Interviewer: The target is the CRISPR-associated protein Cas2 from Pseudomonadota, with this sequence: MANNIFISYDLNTPGQNYNNLIEQIKNLGNWAHVQHSLWHVKSNLNATQIRDALLRHIDKNDNLVVIDTSNNAISWSNVSTAVAQHLNSTWNA

The starting nanobody, numbered sequentially along its chain, is: QVQLQESGGGLVQAGGSLRLSCAASGSDVSLNLMTWYRQAPGKQREWVATMFSNGYTVYASSVEGRFTLSRDNAKNTVYLQMNSLKPEDTAVYYCNLFEDDENYWGQGTQVTVSS

Backbone model:
């Protein structure tokens, strides 16, 4: 069964070509562009696998959050220390 | 109907190499996510590697640097080149094709790595 995935990002490099990120999101499965920086996809990959696949298409100043609602899982790249601490302490509490 | 057939498994000594093949019919490997999983006795099925339709690949940390995905679109076949094999790589290896929210599985091929 495919997972319900939400992908959210902040892209912070003006003029950088993010077309490869968008193409990679669409390659994960059936997709919808829900908001400017928010996508829903149905994928057989989990949150960590999807994050790792997308990281190659963003730079270190960009933020990425991947949520797998089918398995109650979250992964991220480059959120603030305070946000990471909040997520780590509350997600499975 | 989508059908997948794995081949290339066998018995190999530690440090050796094998190449697994997954031949597909009923769907195009170049248009879909192609994934290898493995399952050792008494363990859950473990993700090994995925090739995206655009050719990008991602690997589990346990196999990165030792395993390489490739494909031959003319033969509609995906390959998993397994080098520097270890006894912990012993498992049944399954090919998976993901299309239109559906997973398709092969029957698996046994890989046994002896010390």
């Amino acid at each position: 069964m495919a997972n319900n995935i939400f992908i959210s990002y902040d892209l912070n490099t003006p003029g950088q070509n993010y077309n490869n990120l968008i193409e990679q999101i669409k390659n994960l499965g059936n997709w919808a562009h829900v908001q400017h920086s928010l996508w829903h996809v149905k994928s057989n990959l989990n949150a960590t696998q999807i994050r790792d696949a997308l990281l190659r298409h963003i730079d270190k100043n960009d933020n990425l959050v991947v949520i797998d609602t089918s398995n109650n899982a979250i992964s991220w790249s480059n959120v603030s220390t305070a946000v990471a601490q909040h997520l780590n302490s509350t997600w499975n509490a | 109907q989508v059908q997948l057939q794995e081949s290339g498994g066998g018995l190999v000594q530690a440090g050796g190499s094998l190449r697994l093949s997954c031949a597909a019919s009923g769907s195009d490997v170049s248009l879909n996510l192609m994934t290898w999983y493995r399952q050792a006795p008494g363990k859950q099925r473990e993700w090994v590697a995925t090739m995206f339709s655009n050719g990008y690949t991602v690997y589990a940390s346990s196999v990165e640097g030792r395993f390489t995905l490739s494909r031959d679109n003319a033969k509609n076949t995906v390959y998993l080149q397994m080098n520097s094999l270890k006894p912990e790589d012993t498992a049944v290896y399954y090919c998976n094709l993901f299309e239109d929210d559906e997973n398709y599985w092969g029957q698996g091929t046994q890989v046994t790595v002896s010390s």

Designer: Every structure and binding effect we discuss is a computed prediction, not a measurement.

Interviewer: Should the nanobody's Tyr56 to Thr variant bind worse than the starting design?

Designer: Yes, it is predicted to bind worse. In CDR2, the tyrosine rests against the target's Arg56 and His57, and with threonine no reliable pose emerges. The ring's broad surface may be needed in this setting.

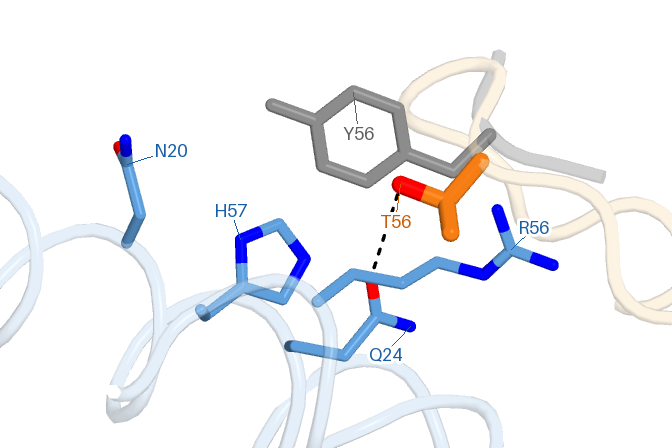
Tyr56 to Thr near the target's Gln24, Arg56 and His57, with the old side chain gray, the new one orange and target residues blue. Here and below, any dashes link polar atoms that lie close in one sampled model; the text counts only contacts that most of the models share.

Interviewer: How does Ser53 to Pro affect the favourability of binding?

Designer: Predicted favourability rises sharply. This CDR2 serine hydrogen-bonds to the target's Asn27, whereas proline lies against it. Proline restricts the backbone, so it may hold the loop in a suitable shape. This variant becomes the parent, the design that further substitutions build on.

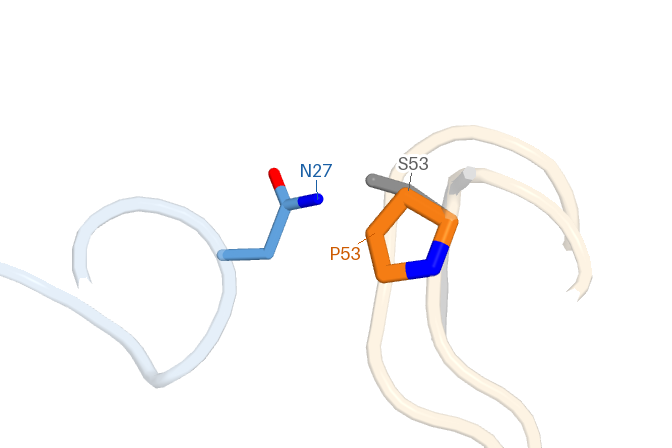
Ser53 to Pro beside the target's Asn27.

Interviewer: Before I order Phe52 to Leu, does it hurt binding?

Designer: No, it is essentially neutral in the model. In CDR2, phenylalanine covers the target's Gln24, Leu28, Leu45 and Ala53. Leucine loses the last two but reaches Asn27, while the binder's Asn54 and Asn103 gain hydrogen bonds to the target, perhaps compensating. The parent keeps phenylalanine.

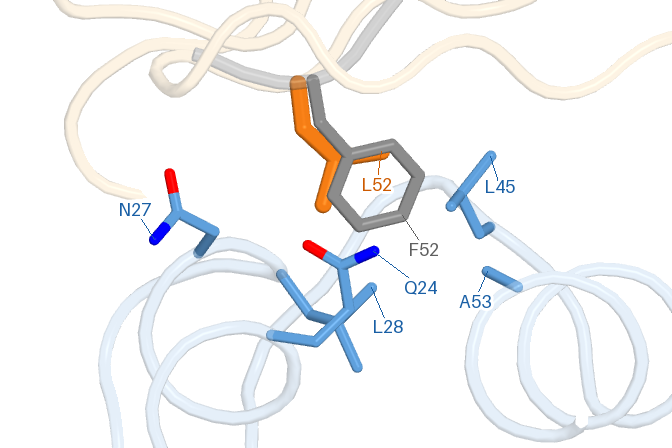
Phe52 to Leu among the target's Gln24, Asn27, Leu28, Leu45 and Ala53.

Interviewer: Should Asp100 to Thr bind worse than the parent?

Designer: Yes, far worse by prediction, with no dependable pose. This CDR3 aspartate only grazes the target's Asn30, so its contacts don't explain the loss. It might support the loop's shape.

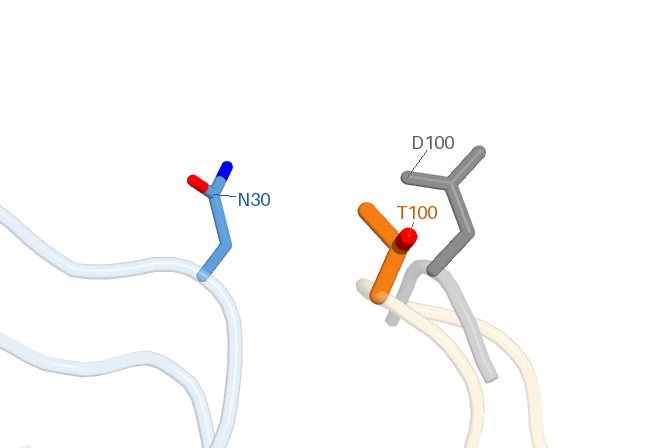
Asp100 to Thr near the target's Asn30.

Interviewer: What does Val58 to Leu do to the favourability of binding?

Designer: It goes up in the model. At the end of CDR2, valine hardly reaches the target's Asp52. The longer leucine nestles against Gln49, Asp52 and Ala53, probably filling spare room along that helix. This is the new parent.

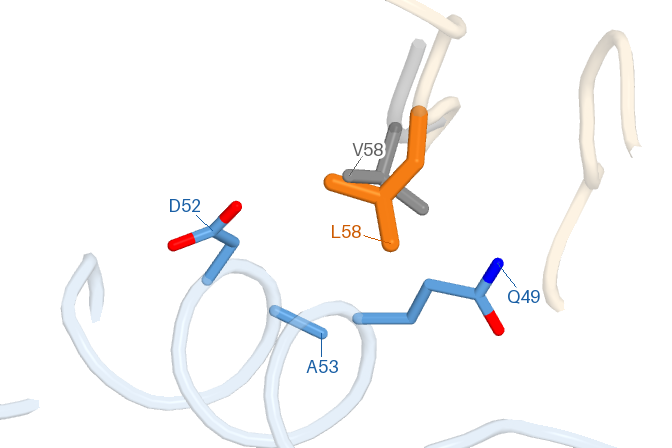
Val58 to Leu against the target's Gln49, Asp52 and Ala53.

Interviewer: Would Asn54 to Asp hurt binding?

Designer: No, predicted binding is about the same. Both side chains hydrogen-bond from CDR2 to the target's Gln24. Aspartate adds a salt bridge to the target's Arg56, but the cost of shedding water may cancel that gain. The parent stays.

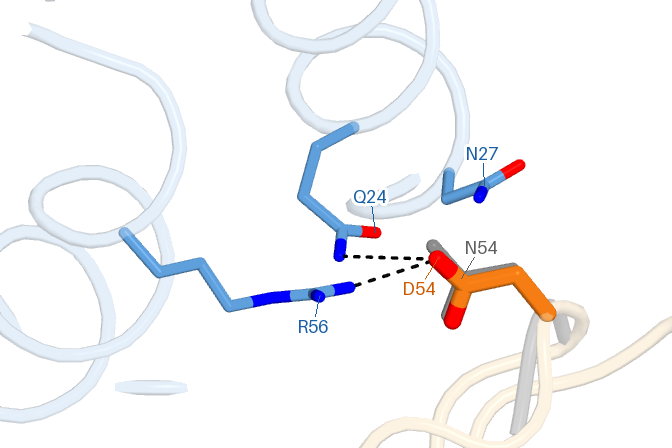
Asn54 to Asp near the target's Gln24, Asn27 and Arg56.

Interviewer: Do you expect Phe98 to Thr to bind worse than the parent?

Designer: Yes, much worse. This CDR3 ring lies across the target's Ala2, Lys42, Ser43 and Asn44. Threonine is probably too small to span them, and the variant finds no convincing pose.

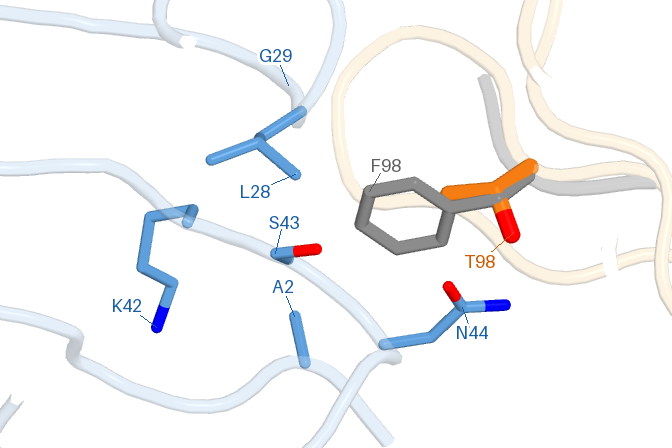
Phe98 to Thr, laid onto the parent's pose, near the target's Ala2, Lys42, Ser43 and Asn44.

Interviewer: How does favourability respond to Asp101 to Trp?

Designer: The computed value falls steeply. This CDR3 aspartate hydrogen-bonds to the target's Asn30 and sits against Lys42. With tryptophan the nanobody docks differently, placing the ring by the target's Leu55, Asp59 and Lys60. The original polar site seems to suit a small acid better than a bulky ring.

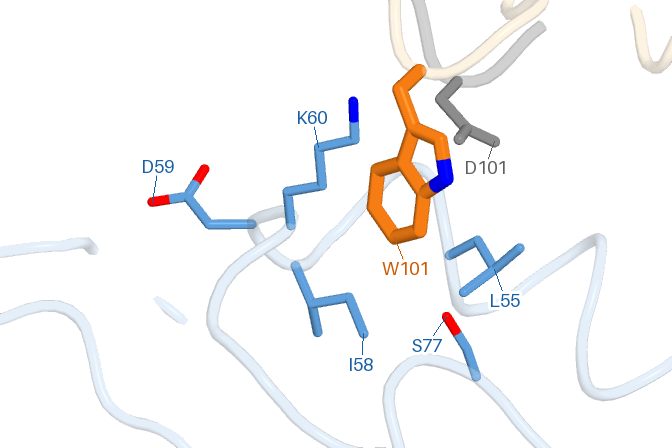
Asp101 to Trp, with the parent laid onto the new pose, near the target's Leu55, Asp59 and Lys60.

Interviewer: If I order Asn103 to Asp, does binding suffer?

Designer: Yes, it is predicted to. The CDR3 asparagine hydrogen-bonds to the target's Asn44. Aspartate instead forms a salt bridge with the target's Arg56, in a different pose. Its side chain cannot donate a hydrogen bond, which may be what the original site requires.

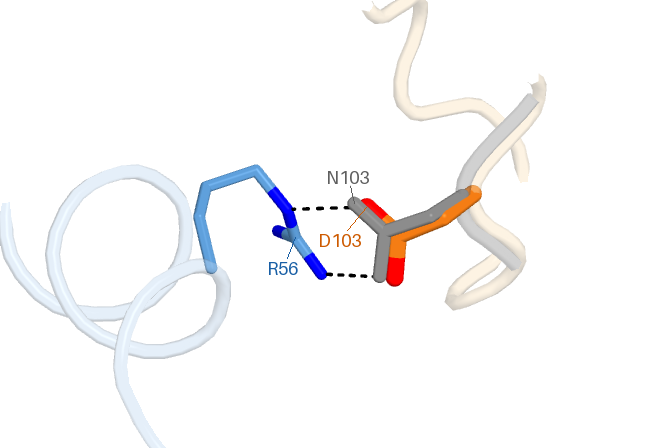
Asn103 to Asp, with the parent laid onto the new pose, beside the target's Arg56.

Interviewer: Should a variant combining Leu33 to Ile, Leu58 to Tyr and Phe98 to Tyr bind worse than the parent?

Designer: Yes, far worse in the model, and without a trustworthy pose. In the parent, Leu33 of CDR1 meets the target's Leu28 and Leu45, Leu58 lies along a target helix, and Phe98 covers the patch around Lys42. Altered branching or added bulk could spoil the fit, but no single substitution can be blamed.

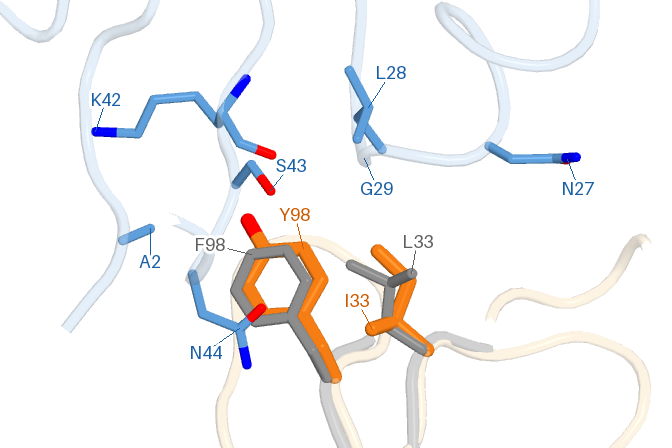
Phe98 to Tyr and Leu33 to Ile, laid onto the parent's pose, near the target's Leu28, Lys42, Ser43 and Asn44.

Interviewer: How is favourability affected by Leu58 to Gln?

Designer: It is predicted to drop a long way. Leucine's contacts with the target's Gln49, Asp52 and Ala53 give way to a different pose, where glutamine hydrogen-bonds to Gln24 and the backbone of Asn27. The original site apparently prefers a nonpolar side chain.

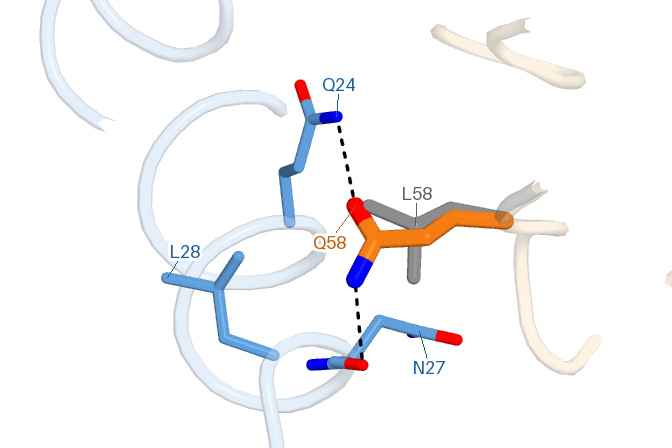
Leu58 to Gln, with the parent laid onto the new pose, near the target's Gln24, Asn27 and Leu28.

Interviewer: Does Asn54 to Arg hurt binding?

Designer: Yes, modelled binding suffers. The hydrogen bond to the target's Gln24 disappears, and arginine merely brushes Asn20, Glu23 and Asn27. The binder's Tyr56 also shifts from the target's Ala53 and Arg56 toward Gln24 and His57. Since asparagine and aspartate both keep that bond, a short acceptor seems to fit better.

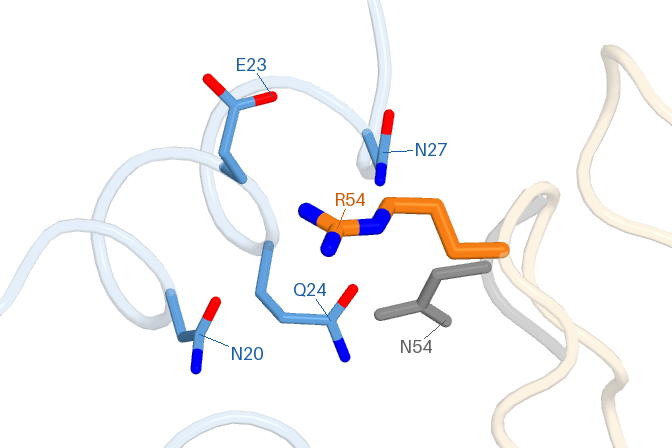
Asn54 to Arg near the target's Asn20, Glu23, Gln24 and Asn27.

Interviewer: Should Asn54 to Asp, Tyr56 to Thr and Phe98 to Tyr together bind worse than the parent?

Designer: No, they are predicted to bind better, giving a new parent. Asp54 keeps the hydrogen bond to the target's Gln24. Thr56 adds another, leaving the target's Ala53 but staying against Arg56, to which the binder's Thr57 gains a backbone hydrogen bond. Tyr98 retains the ring's contacts and adds a hydrogen bond to the backbone of the target's Lys42.

Interviewer: Which substitution accounts for that?

Designer: None can be singled out. Asp54 alone is neutral, Thr56 alone is unfavourable in the starting design, and Tyr98 has no solo test. A substitution's effect evidently can depend on the rest of the binder.

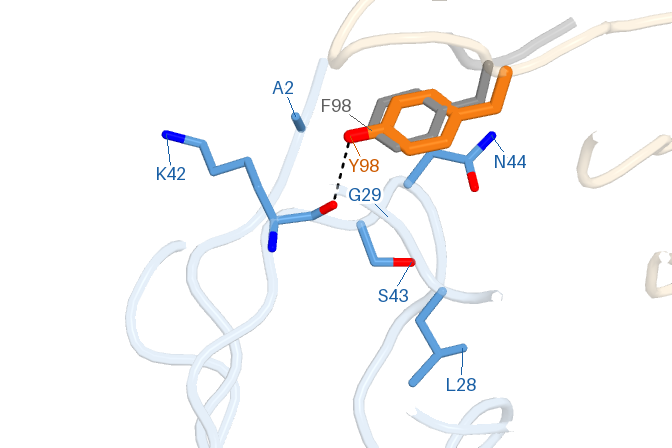
Phe98 to Tyr beside the target's Ala2, Lys42, Ser43 and Asn44.

Interviewer: What happens to favourability with Pro53 to His?

Designer: It goes down in the prediction. Histidine keeps contact with the target's Asn27 and adds a hydrogen bond to it. However, the binder's Asp54 and Thr56 lose their bonds to Gln24, and Leu33 loses the target's Leu45. That fits the idea that proline organizes the loop.

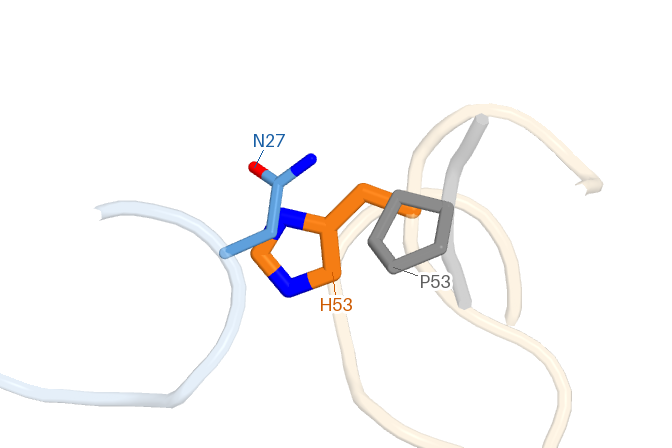
Pro53 to His beside the target's Asn27.

Interviewer: Before Thr50 to Ser goes on the order sheet, does it hurt?

Designer: Yes, predicted binding weakens. This CDR2 threonine presses against the target's Leu45, which serine scarcely reaches, and the binder's Leu33 loses contact with Leu28. The missing methyl group probably loosens this hydrophobic cluster.

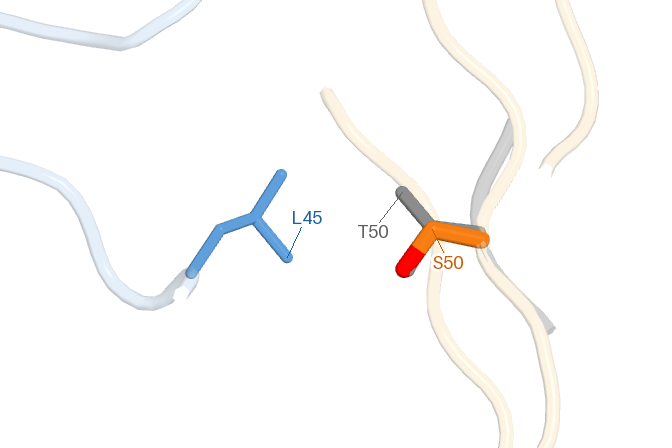
Thr50 to Ser beside the target's Leu45.

Interviewer: Should Leu33 to Gln bind worse than the parent?

Designer: Yes, it is expected to be far worse, and no clear pose forms. Leucine sits against the target's Leu28 and Leu45, whose side chains offer a polar amide no hydrogen-bond partners.

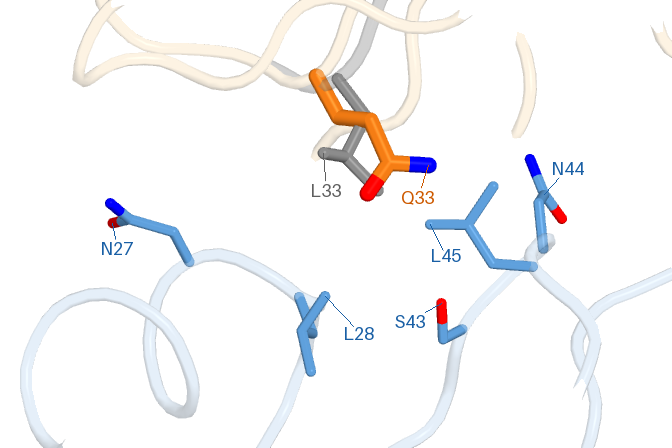
Leu33 to Gln near the target's Leu28, Asn44 and Leu45.

Interviewer: How is favourability affected by combining Leu33 to Phe, Phe52 to Ile and Asp54 to Ser?

Designer: It falls heavily in the model, leaving no credible pose. Two substitutions reshape the surface that meets the target's Leu28 and Leu45, and the third shortens a partner of Gln24. Their individual effects can't be separated.

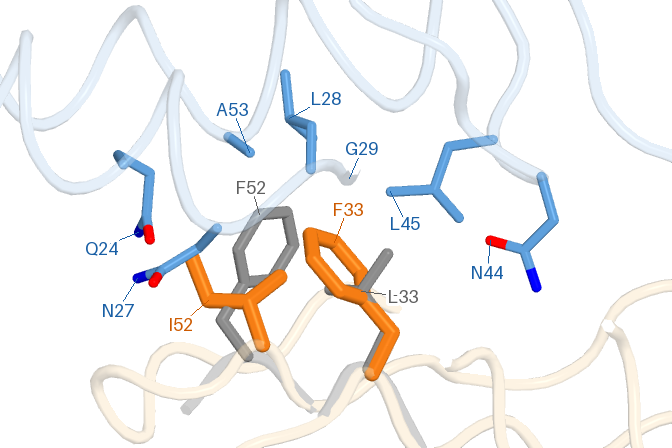
Leu33 to Phe and Phe52 to Ile, laid onto the parent's pose, near the target's Gln24, Leu28, Leu45 and Ala53.

Interviewer: Which design is best overall?

Designer: The one carrying Ser53 to Pro, Asn54 to Asp, Tyr56 to Thr, Val58 to Leu and Phe98 to Tyr. It is predicted to bind far better than the start, with a confidently modelled interface. Its sequence is: QVQLQESGGGLVQAGGSLRLSCAASGSDVSLNLMTWYRQAPGKQREWVATMFPDGTTLYASSVEGRFTLSRDNAKNTVYLQMNSLKPEDTAVYYCNLYEDDENYWGQGTQVTVSS

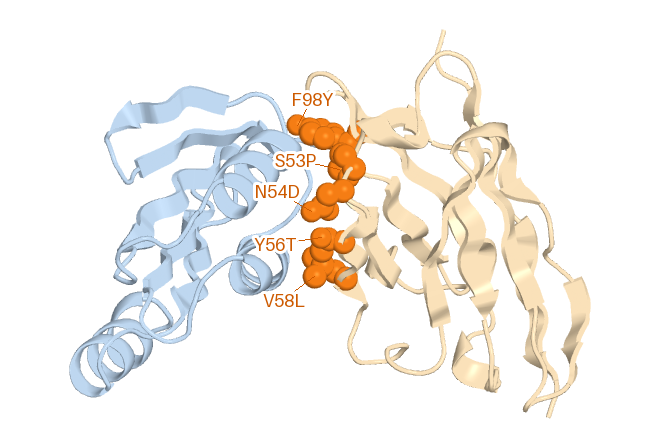
The final complex, with the target pale blue, the binder pale orange and side chains that differ from the start as orange spheres.

Interviewer: So what does this target want from a binder?

Designer: The predictions favour a close nonpolar fit over the target's Leu28 and Leu45, supplied by Leu33, Thr50 and Phe52, with leucine tolerated at 52. Leu58 and the framework's Trp47 cover the helix around the target's Gln49. In CDR2 they also favour proline at 53, a short hydrogen-bond acceptor at 54 for the target's Gln24, and threonine at 56 when accompanied by Asp54 and Tyr98.

In CDR3 they favour an aromatic ring at 98 by the target's Lys42, aspartates at 100 and 101 facing Asn30, and asparagines at 96 and 103 facing Asn44. They argue against glutamine at 33 or 58, smaller residues at 50 or 98, long or bulky ones at 54 or 101, and new polar contacts that come at the cost of the pose or of neighbouring bonds.